User: The target is ribonuclease VapC from Nocardia.

Target sequence: MTVYLDTNILIRHFTQDPPEMGRRATAFLAESETLFLPDLILAETVYVLQSVYQVPRPQVAALSRALIGSRNIATDDLALLIRAVDVYEHHRLSFADAYLVALAESDPGSAVASFDKGIGKVGTARRIEPVP

Starting nanobody, numbered sequentially along the chain: QVQLQESGGGLVQAGGSLRLSCAASGTIDSFSTMGWYRQAPGKERELVAGIFGGVPTNYADSVKGRFTISRDNAKNTVYLQMNSLKPEDTAVYYCAVRILSIPLPFIYTDYWGQGTQVTVSS

Predicted structure:
């Protein structure tokens, strides 16, 4: 049976707050065999860690890598997420923008439509800006 | 390995203030849960205040509004500012850190300081 992870389970686990819910979340994550992490839930988790809990970017990336690298957690495209986290950590981009870069890199001849010049500065994905 | 050293305890009159410090050896990542605990004679150790990342996460009901937890990442130090102290706050205060193991974030290790005595006289 596939069990889809909710952001709150992950946040209780990482923060251990309140302590009892943290303990329960940690045990559940460690003991379950068939967990699935949707891309949207990873993106929300990154946002909450960074914006609500003020976790520095390198540490958010480390937690994200540990999560998607766990043997009992499945994702749609692990290689895509590994690259998205790497772009997020090393460039001044939101996780959503880093995810777009990773998508475009994986699709030859594609581009990202964006007003954010930071996407183009990664140097690995073509950015196009809507014309006036 | 993380080693924690508490300081700032002592004897103070009721209504007074103290600031506890907890200096850590090595780098404590912001995804570590850090906290202050206390143990009065004959009682179990209780959580006083917790912090995750840069955000306080918990305060015991008995200390809300009087105690403030904070963190200085540049100095690898966590603080507990204790105001309006009461005799009931008399205890040994311990700093603790919970670090998630990498690459296995579902395993964590707790590190504890040696404790610092706080005594509040009436």
């Amino acid at each position: 049976m596939t069990v889809y992870l909710d952001t709150n389970i992950l946040i209780r686990h990482f923060t251990q707050d309140p302590p009892e819910m943290g303990r329960r979340a940690t045990a559940f994550l460690a003991e379950s065999e068939t967990l699935f992490l949707p891309d949207l839930i990873l993106a929300e988790t990154v946002y909450v860690l960074q914006s609500v809990y003020q976790v520095p970017r390198p540490q958010v990336a480390a937690l994200s890598r540990a999560l998607i690298g766990s043997r009992n957690i499945a994702t749609d495209d692990l290689a895509l997420l590994i690259r998205a986290v790497d772009v997020y950590e090393h460039h001044r981009l939101s996780f959503a923008d880093a995810y777009l870069v990773a998508l475009a890199e994986s699709d030859p001849g594609s581009a990202v439509a964006s007003f954010d010049k930071g996407i183009g500065k990664v140097g690995t994905a073509r950015r196009i800006e809507p014309v006036p | 390995q993380v080693q924690l050293q508490e300081s700032g305890g002592g004897l103070v009159q009721a209504g007074g203030s103290l600031r506890l410090s907890c200096a850590a050896s090595g780098t404590i990542d912001s995804f570590s849960t850090m906290g202050w605990y206390r143990q009065a004679p004959g009682k179990e150790r209780e959580l006083v205040a917790g912090i995750f990342g840069g955000v306080p996460t918990n305060y015991a009901d008995s200390v809300k509004g009087r105690f403030t937890i904070s963190r200085d990442n540049a100095k690898n130090t966590v603080y507990l500012q204790m105001n309006s102290l009461k005799p009931e706050d008399t205890a040994v205060y311990y700093c603790a850190v919970r670090i998630l193991s990498i690459p296995l974030p579902f395993i964590y290790t707790d590190y504890w300081g040696q404790g610092t005595q706080v005594t509040v006289s009436s």

All structures and outcomes here come from computational prediction and have not been tested experimentally.

What is the predicted consequence of the binder mutation Ser30Phe?

Advisor: Binding is predicted to become far weaker. Ser30, in CDR1, only grazes the target's Val55, Pro56 and Gln59. With phenylalanine there is no reliable placement of the binder, perhaps because the rigid ring cannot fit this spot. The starting design remains the current lead.

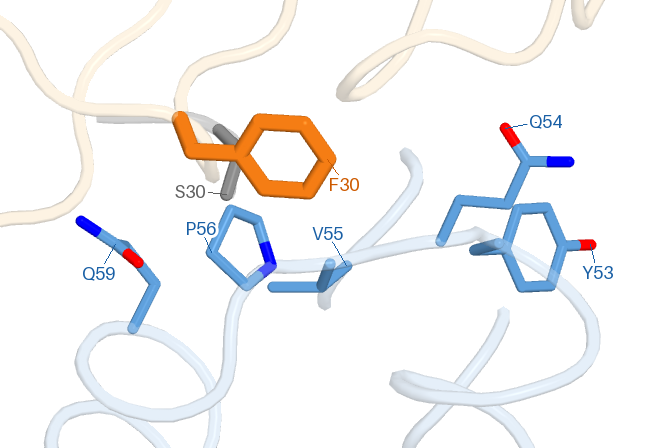
Ser30Phe is overlaid on the starting pose near target Val55, Pro56 and Gln59, with the old side chain gray, the new one orange and target residues blue. Each close-up shows one of several predicted models, with close polar atoms joined by dashes; some don't hold up in repeat predictions, and the text doesn't count them.

User: Tell me if Ser30Gly/Phe31Trp/Gly53Asp compromises predicted binding.

Advisor: Yes, severely, and the variant is dropped. Binder Phe31 rests against target Gln59 and Leu63, while Ser30 and CDR2's Gly53 make only glancing contact. The variant has no dependable pose. A larger ring or a charge beside target Tyr53 and Val55 could be responsible, but the three mutations cannot be separated.

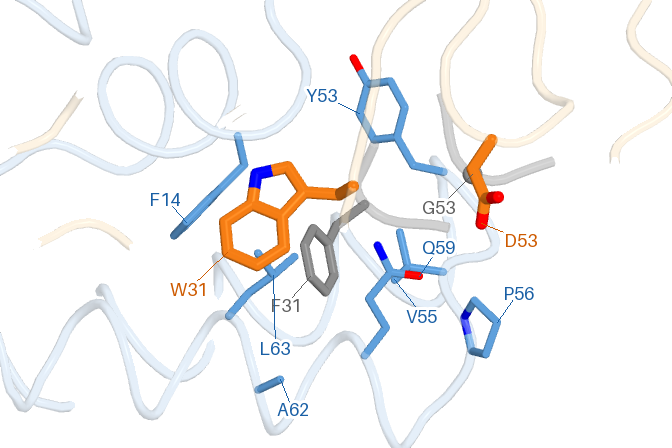
Phe31Trp and Gly53Asp are shown with target Tyr53, Val55, Gln59 and Leu63.

User: Does Gly53Ile weaken or strengthen the modelled grip?

Advisor: Neither; the modelled grip is essentially unchanged. Isoleucine packs against target Val55, and binder Leu47 and Arg98 pick up contacts around target Gln16 and Pro19. However, binder Phe52 loses target Leu49, and binder Gly54 loses its backbone hydrogen bond to target Tyr53. Gains and losses appear to cancel, and glycine stays.

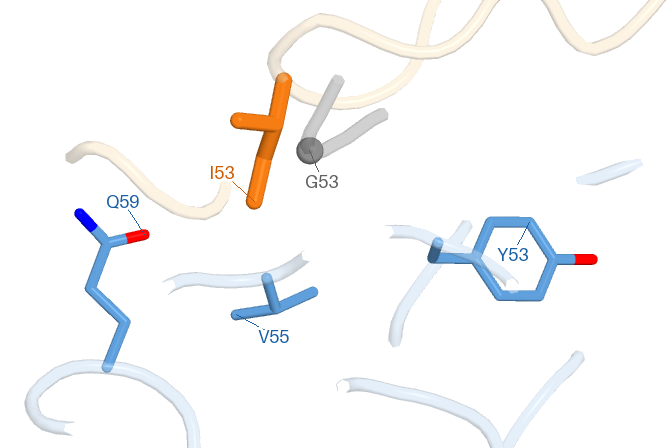
Gly53Ile is shown beside target Tyr53, Val55 and Gln59.

User: Does Phe31Val make the binder less effective in the predictions?

Advisor: No, it is predicted to be about equally effective. Valine touches target Gln59 and Leu63 just as phenylalanine does, so a small hydrophobic side chain seems sufficient in this setting. The current lead is unchanged.

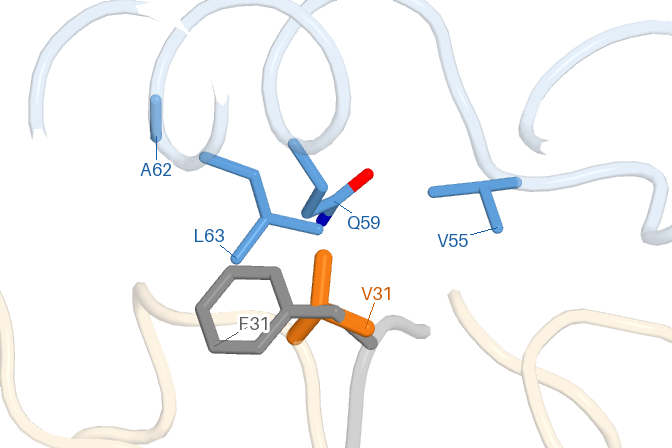
Phe31Val is shown with target Gln59, Ala62 and Leu63.

User: Is Phe31Tyr/Thr33Lys/Phe106Trp expected to increase affinity?

Advisor: Yes, an increase is expected, and this becomes the current lead. Tyr31 keeps the contacts with target Gln59 and Leu63. Where Thr33 only brushed the target, the longer lysine donates a hydrogen bond to the backbone of target Thr15.

In CDR3, Trp106 retains phenylalanine's packing on target His13, Leu29, Ala30 and Ile73, trades Ser70 for Leu67, and hydrogen-bonds to Asn72. An indole suits such a site, offering a broad nonpolar face and an NH donor, though this variant alone cannot apportion the credit.

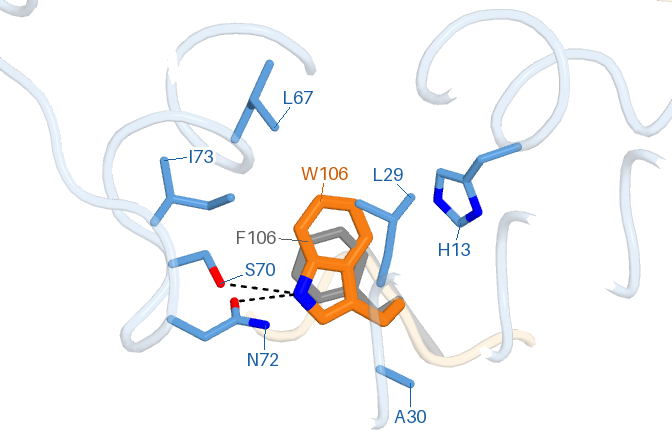
Phe106Trp is shown among target His13, Leu29, Ala30, Leu67, Asn72 and Ile73.

User: Does Phe52Ile/Ile102Leu/Tyr108Arg outperform the current lead in predicted binding?

Advisor: No, it is predicted to fall far short, with no credible pose, and is discarded. Binder Phe52, in CDR2, sits against a largely hydrophobic patch of target Phe14, Thr15, Leu49, Tyr53 and Val55. In CDR3, Tyr108 leans on target Thr26, and Ile102 skims target Ala62 and Ala66. Losing either aromatic ring could plausibly hurt.

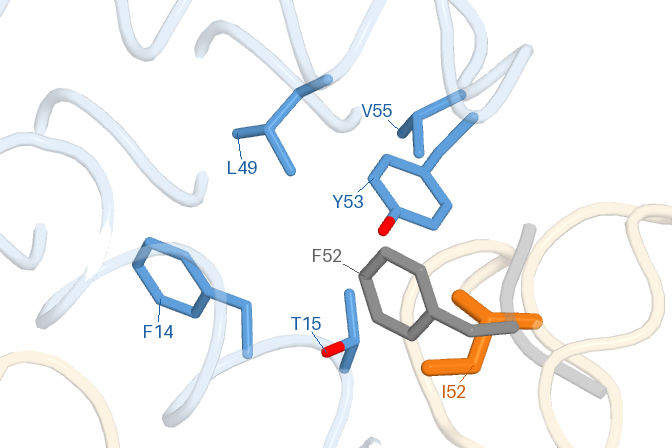
Phe52Ile is overlaid on the lead's pose, with target Phe14, Leu49, Tyr53 and Val55.

User: What does Ser30Pro/Phe52Trp/Arg98Gly do to predicted binding?

Advisor: It becomes far weaker in the prediction, so the current lead stays. There, Ser30 touches target Pro56, Phe52 occupies its hydrophobic patch, and CDR3's Arg98 hydrogen-bonds to target Gln16. The variant cannot be placed with confidence. Proline may constrain CDR1, tryptophan may crowd the patch, and glycine has no side chain to bond with.

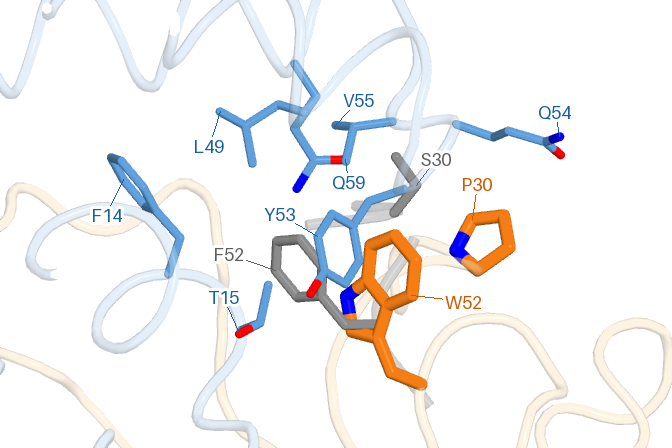
Phe52Trp and Ser30Pro are shown with target Phe14, Tyr53, Val55 and Gln59.

User: Tell me whether Trp106Phe is predicted to compromise binding.

Advisor: Yes, predicted binding is compromised. Phenylalanine touches target His13, Ala66 and Leu67, but gives up Leu29, Ala30, Ile73 and the hydrogen bond to Asn72. Binder Leu104 gains some packing, while Pro105 loses its backbone bond to target His13. This single reversion supports keeping tryptophan, which seems both to fill the site and to steady the neighboring loop.

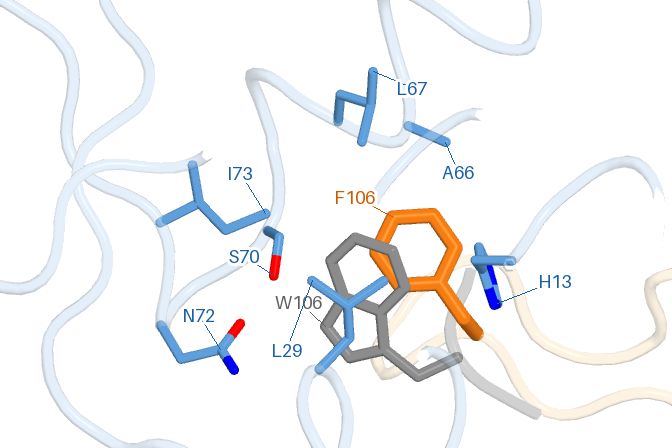
Trp106Phe is shown with target His13, Leu29, Ala66, Leu67 and Asn72.

User: Would Tyr31Phe/Arg98Asn/Trp106Phe loosen or tighten the predicted grip?

Advisor: It loosens the predicted grip and is not kept. Phe31 preserves tyrosine's contacts, but the short Asn98 loses arginine's bond to target Gln16. Phe106 again lacks the bond to target Asn72, and binder Pro105 again loses its bond to target His13. Since Trp106Phe hurts by itself, it may explain much of the decline.

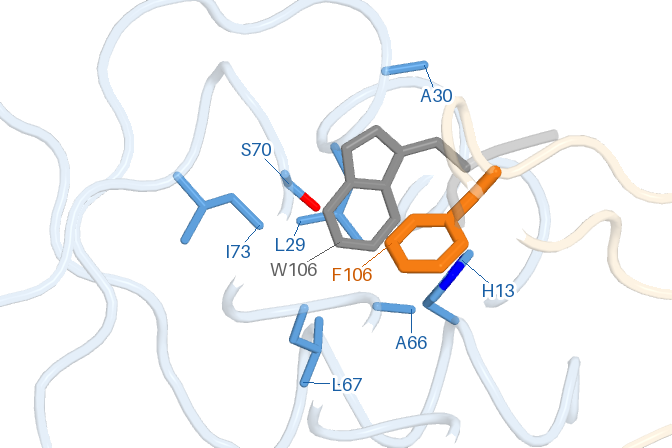
Trp106Phe is shown near target His13, Ala66, Leu67 and Ile73.

User: Does Tyr31Val/Lys33Thr/Arg98Phe render the binder less effective, as modelled?

Advisor: No, it is modelled as about equally effective, leaving the current lead in place. Val31 still meets target Gln59 and Leu63, while Thr33 and Phe98 forfeit the hydrogen bonds to target Thr15 and Gln16. Binder Tyr108 leaves target Thr26 and bonds to the backbone of target Phe14, which may compensate. Neither lost bond looks indispensable.

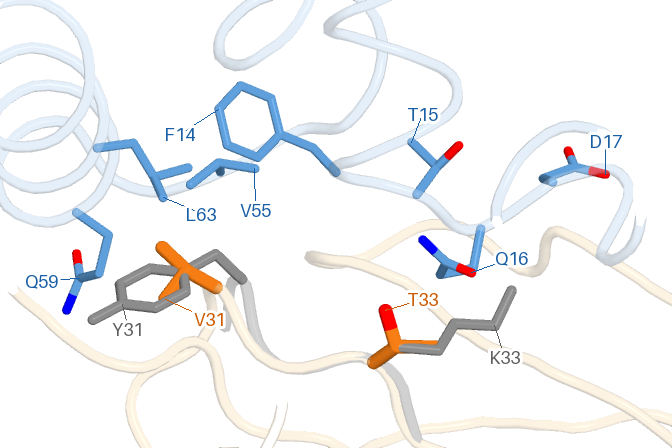
Tyr31Val and Lys33Thr are shown with target Thr15, Gln16, Gln59 and Leu63.

User: Should Asp29Glu/Phe52Ala/Ile102Leu be expected to raise affinity?

Advisor: No, a large decrease is expected, with no trustworthy pose, and the variant is set aside. Binder Asp29 and Ile102 have only marginal contacts, with target Gln59 and with Ala62 and Ala66 respectively, and both substitutions are conservative. Stripping Phe52's ring from its hydrophobic patch is the likeliest cause, although that mutation is not isolated.

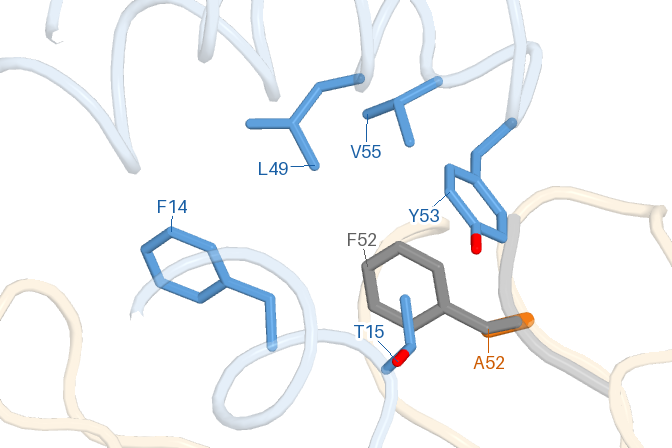
Phe52Ala is overlaid on the lead's pose, with target Phe14, Thr15, Leu49, Tyr53 and Val55.

User: Is Gly53Leu predicted to bind better than the current lead?

Advisor: No, it is predicted to bind far worse, and glycine is retained. Binder Gly53 lies just within reach of target Tyr53 and Val55; with leucine, no convincing pose emerges. Isoleucine was tolerated in the starting design, so bulk alone is not the explanation. Side-chain shape or the changed background might matter, but the contacts do not settle it.

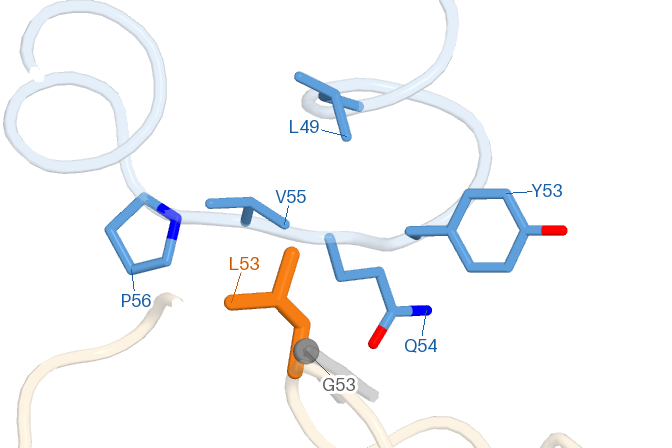
Gly53Leu is overlaid on the lead's pose near target Tyr53, Gln54 and Val55.

User: What consequence is predicted for Phe52Tyr/Pro105Thr/Trp106Tyr?

Advisor: Predicted binding becomes far weaker, the pose is uncertain, and the current lead stands. Three well-engaged binder residues change together: Phe52 gains a hydroxyl in mostly nonpolar surroundings, Trp106 loses its indole, and Pro105, which packs on target Ala66 and bonds through its backbone to target His13, gives way to a more flexible residue. Any of these could contribute.

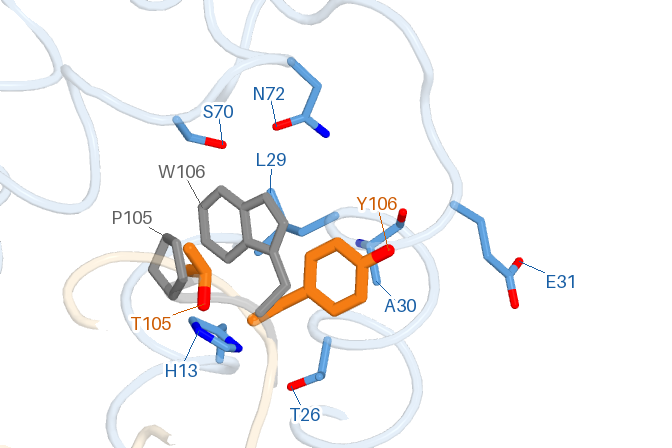
Trp106Tyr and Pro105Thr are overlaid on the lead's pose, with target His13, Leu29, Ala30 and Asn72.

User: Tell me if Tyr108His harms binding in the prediction.

Advisor: Yes, predicted binding suffers greatly, so tyrosine stays. Tyr108 packs on target Thr26, whereas histidine makes no lasting contact and the binder shifts. CDR1 forms new hydrogen bonds to target Phe14, Gln54 and Gln59, but binder Tyr31 loses its packing on target Gln59 and Lys33 its bond to target Thr15. The larger ring may help hold the binder's orientation.

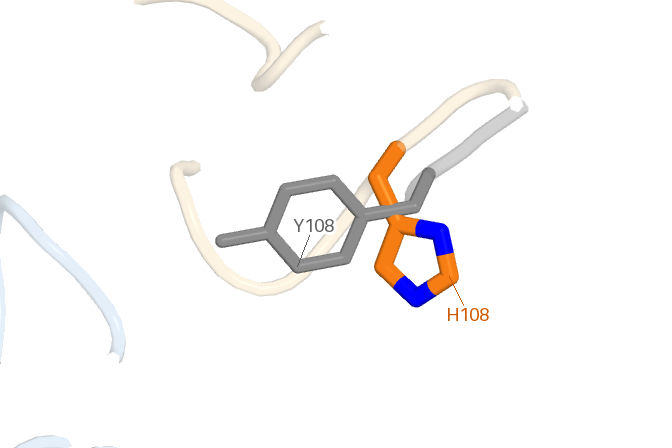
Tyr108His is shown with the earlier binder overlaid on the variant's pose, and no target residue near enough to be drawn.

User: Does Arg98Lys weaken or strengthen the computed grip?

Advisor: It strengthens the computed grip and gives the new current lead. Lysine keeps the positive charge but packs against target Gln16 instead of hydrogen-bonding to it. Binder Lys33 gains a bond to that residue's backbone, and Tyr108 exchanges target Thr26 for a bond to the backbone of target Phe14, while Ser30 loses target Pro56. The slimmer lysine may let its neighbors settle against this stretch of backbone.

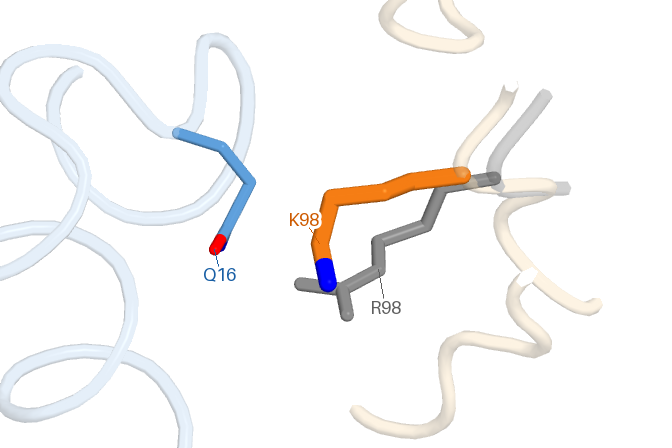
Arg98Lys is shown next to target Gln16.

User: Is the binder predicted to be less effective with Ser30Met/Ser101Asp/Leu104Ser?

Advisor: No, it is predicted to be more effective, and all three mutations enter the current lead. Ser30 hydrogen-bonds to target Gln59 through both side chain and backbone. Met30 keeps the backbone bond and packs on target Val55, Pro56 and Gln59, perhaps bending to fit where phenylalanine could not.

Binder positions 101 and 104 have no steady target contact before or after, though Ile102 between them gains target Leu63. They could act through the shape of CDR3, so methionine cannot take sole credit.

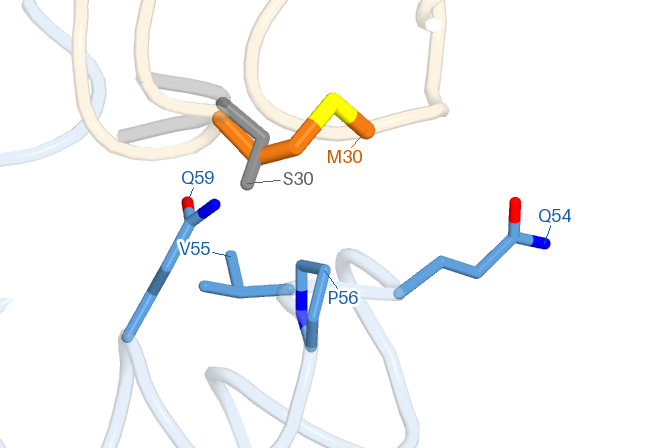
Ser30Met is shown with target Val55, Pro56 and Gln59.

User: Is higher affinity expected from Tyr31Val/Ile102Pro/Trp106Phe?

Advisor: No, a decrease is expected, and the variant is not adopted. Val31 and Pro102 lose steady contact, giving up packing on the target helix that carries Gln59, Leu63 and Ala66. Phe106 keeps much of tryptophan's packing but loses target Leu10 and the hydrogen bonds to target Ser70 and Asn72. Binder Met30 also slips from target Val55 and Pro56. The damage is probably shared.

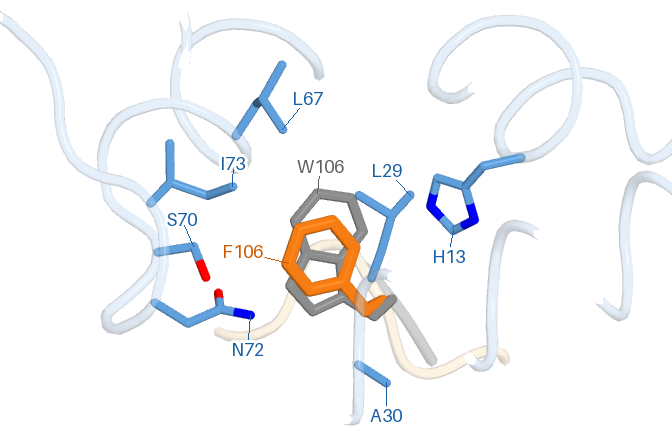
Trp106Phe is shown among target His13, Leu29, Leu67, Ser70, Asn72 and Ile73.

User: Does Tyr31Val alone outperform the current lead in the predictions?

Advisor: No, it is predicted to underperform, and tyrosine stays. Valine still touches target Gln59 and Leu63 and adds target Val55, but binder Met30 loses its packing on target Val55 and Pro56 and its backbone bond to Gln59. Valine was tolerated beside Ser30, which suggests that the ring matters once there is a methionine to keep in position.

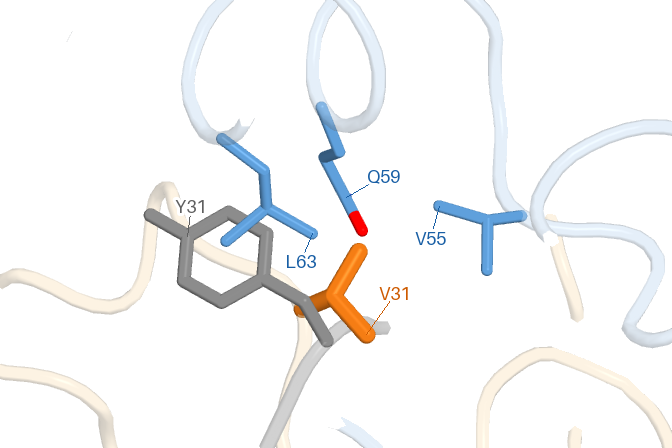
Tyr31Val is shown with target Val55, Gln59 and Leu63.

User: Which design is best overall, and what does this target want?

Advisor: The best carries Ser30Met/Phe31Tyr/Thr33Lys/Arg98Lys/Ser101Asp/Leu104Ser/Phe106Trp. It is predicted to bind far better than the starting design, with a confidently modelled interface.

Final sequence: QVQLQESGGGLVQAGGSLRLSCAASGTIDMYSKMGWYRQAPGKERELVAGIFGGVPTNYADSVKGRFTISRDNAKNTVYLQMNSLKPEDTAVYYCAVKILDIPSPWIYTDYWGQGTQVTVSS

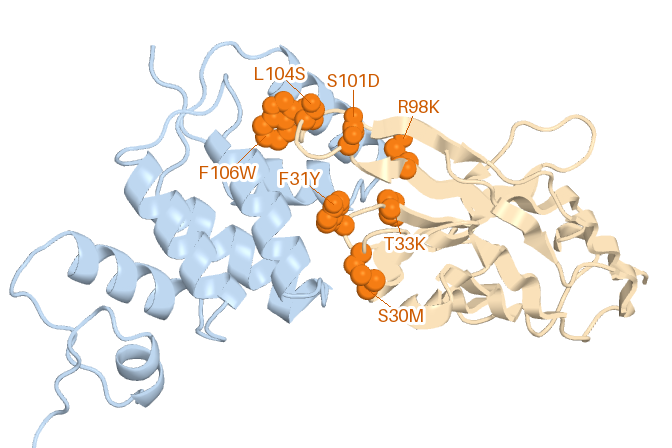
The whole final complex is shown with the target pale blue, the binder pale orange and side chains that differ from the start as orange spheres.

The predictions favor two aromatic anchors on the binder. Trp106 packs among target Leu10, His13, Leu29, Ala30, Leu67 and Ile73 and hydrogen-bonds to Ser70 and Asn72. Phe52 covers the patch around target Phe14, Leu49 and Tyr53; every variant replacing it fares far worse, though each also carries other mutations.

Around these, they favor flexible, hydrophobic Met30 supported by aromatic Tyr31, with Ile102 against target Leu63 and Ala66. The target's backbone from His13 to Gln16 takes hydrogen bonds from binder Lys33, Pro105 and Tyr108, with Lys98 packed alongside. In CDR2, Gly54 bonds to the backbone of target Tyr53, and Asn58 to target Asp17.

They argue against phenylalanine at binder positions 30 and 106, leucine at 53, histidine at 108, and valine at 31 once Met30 is present.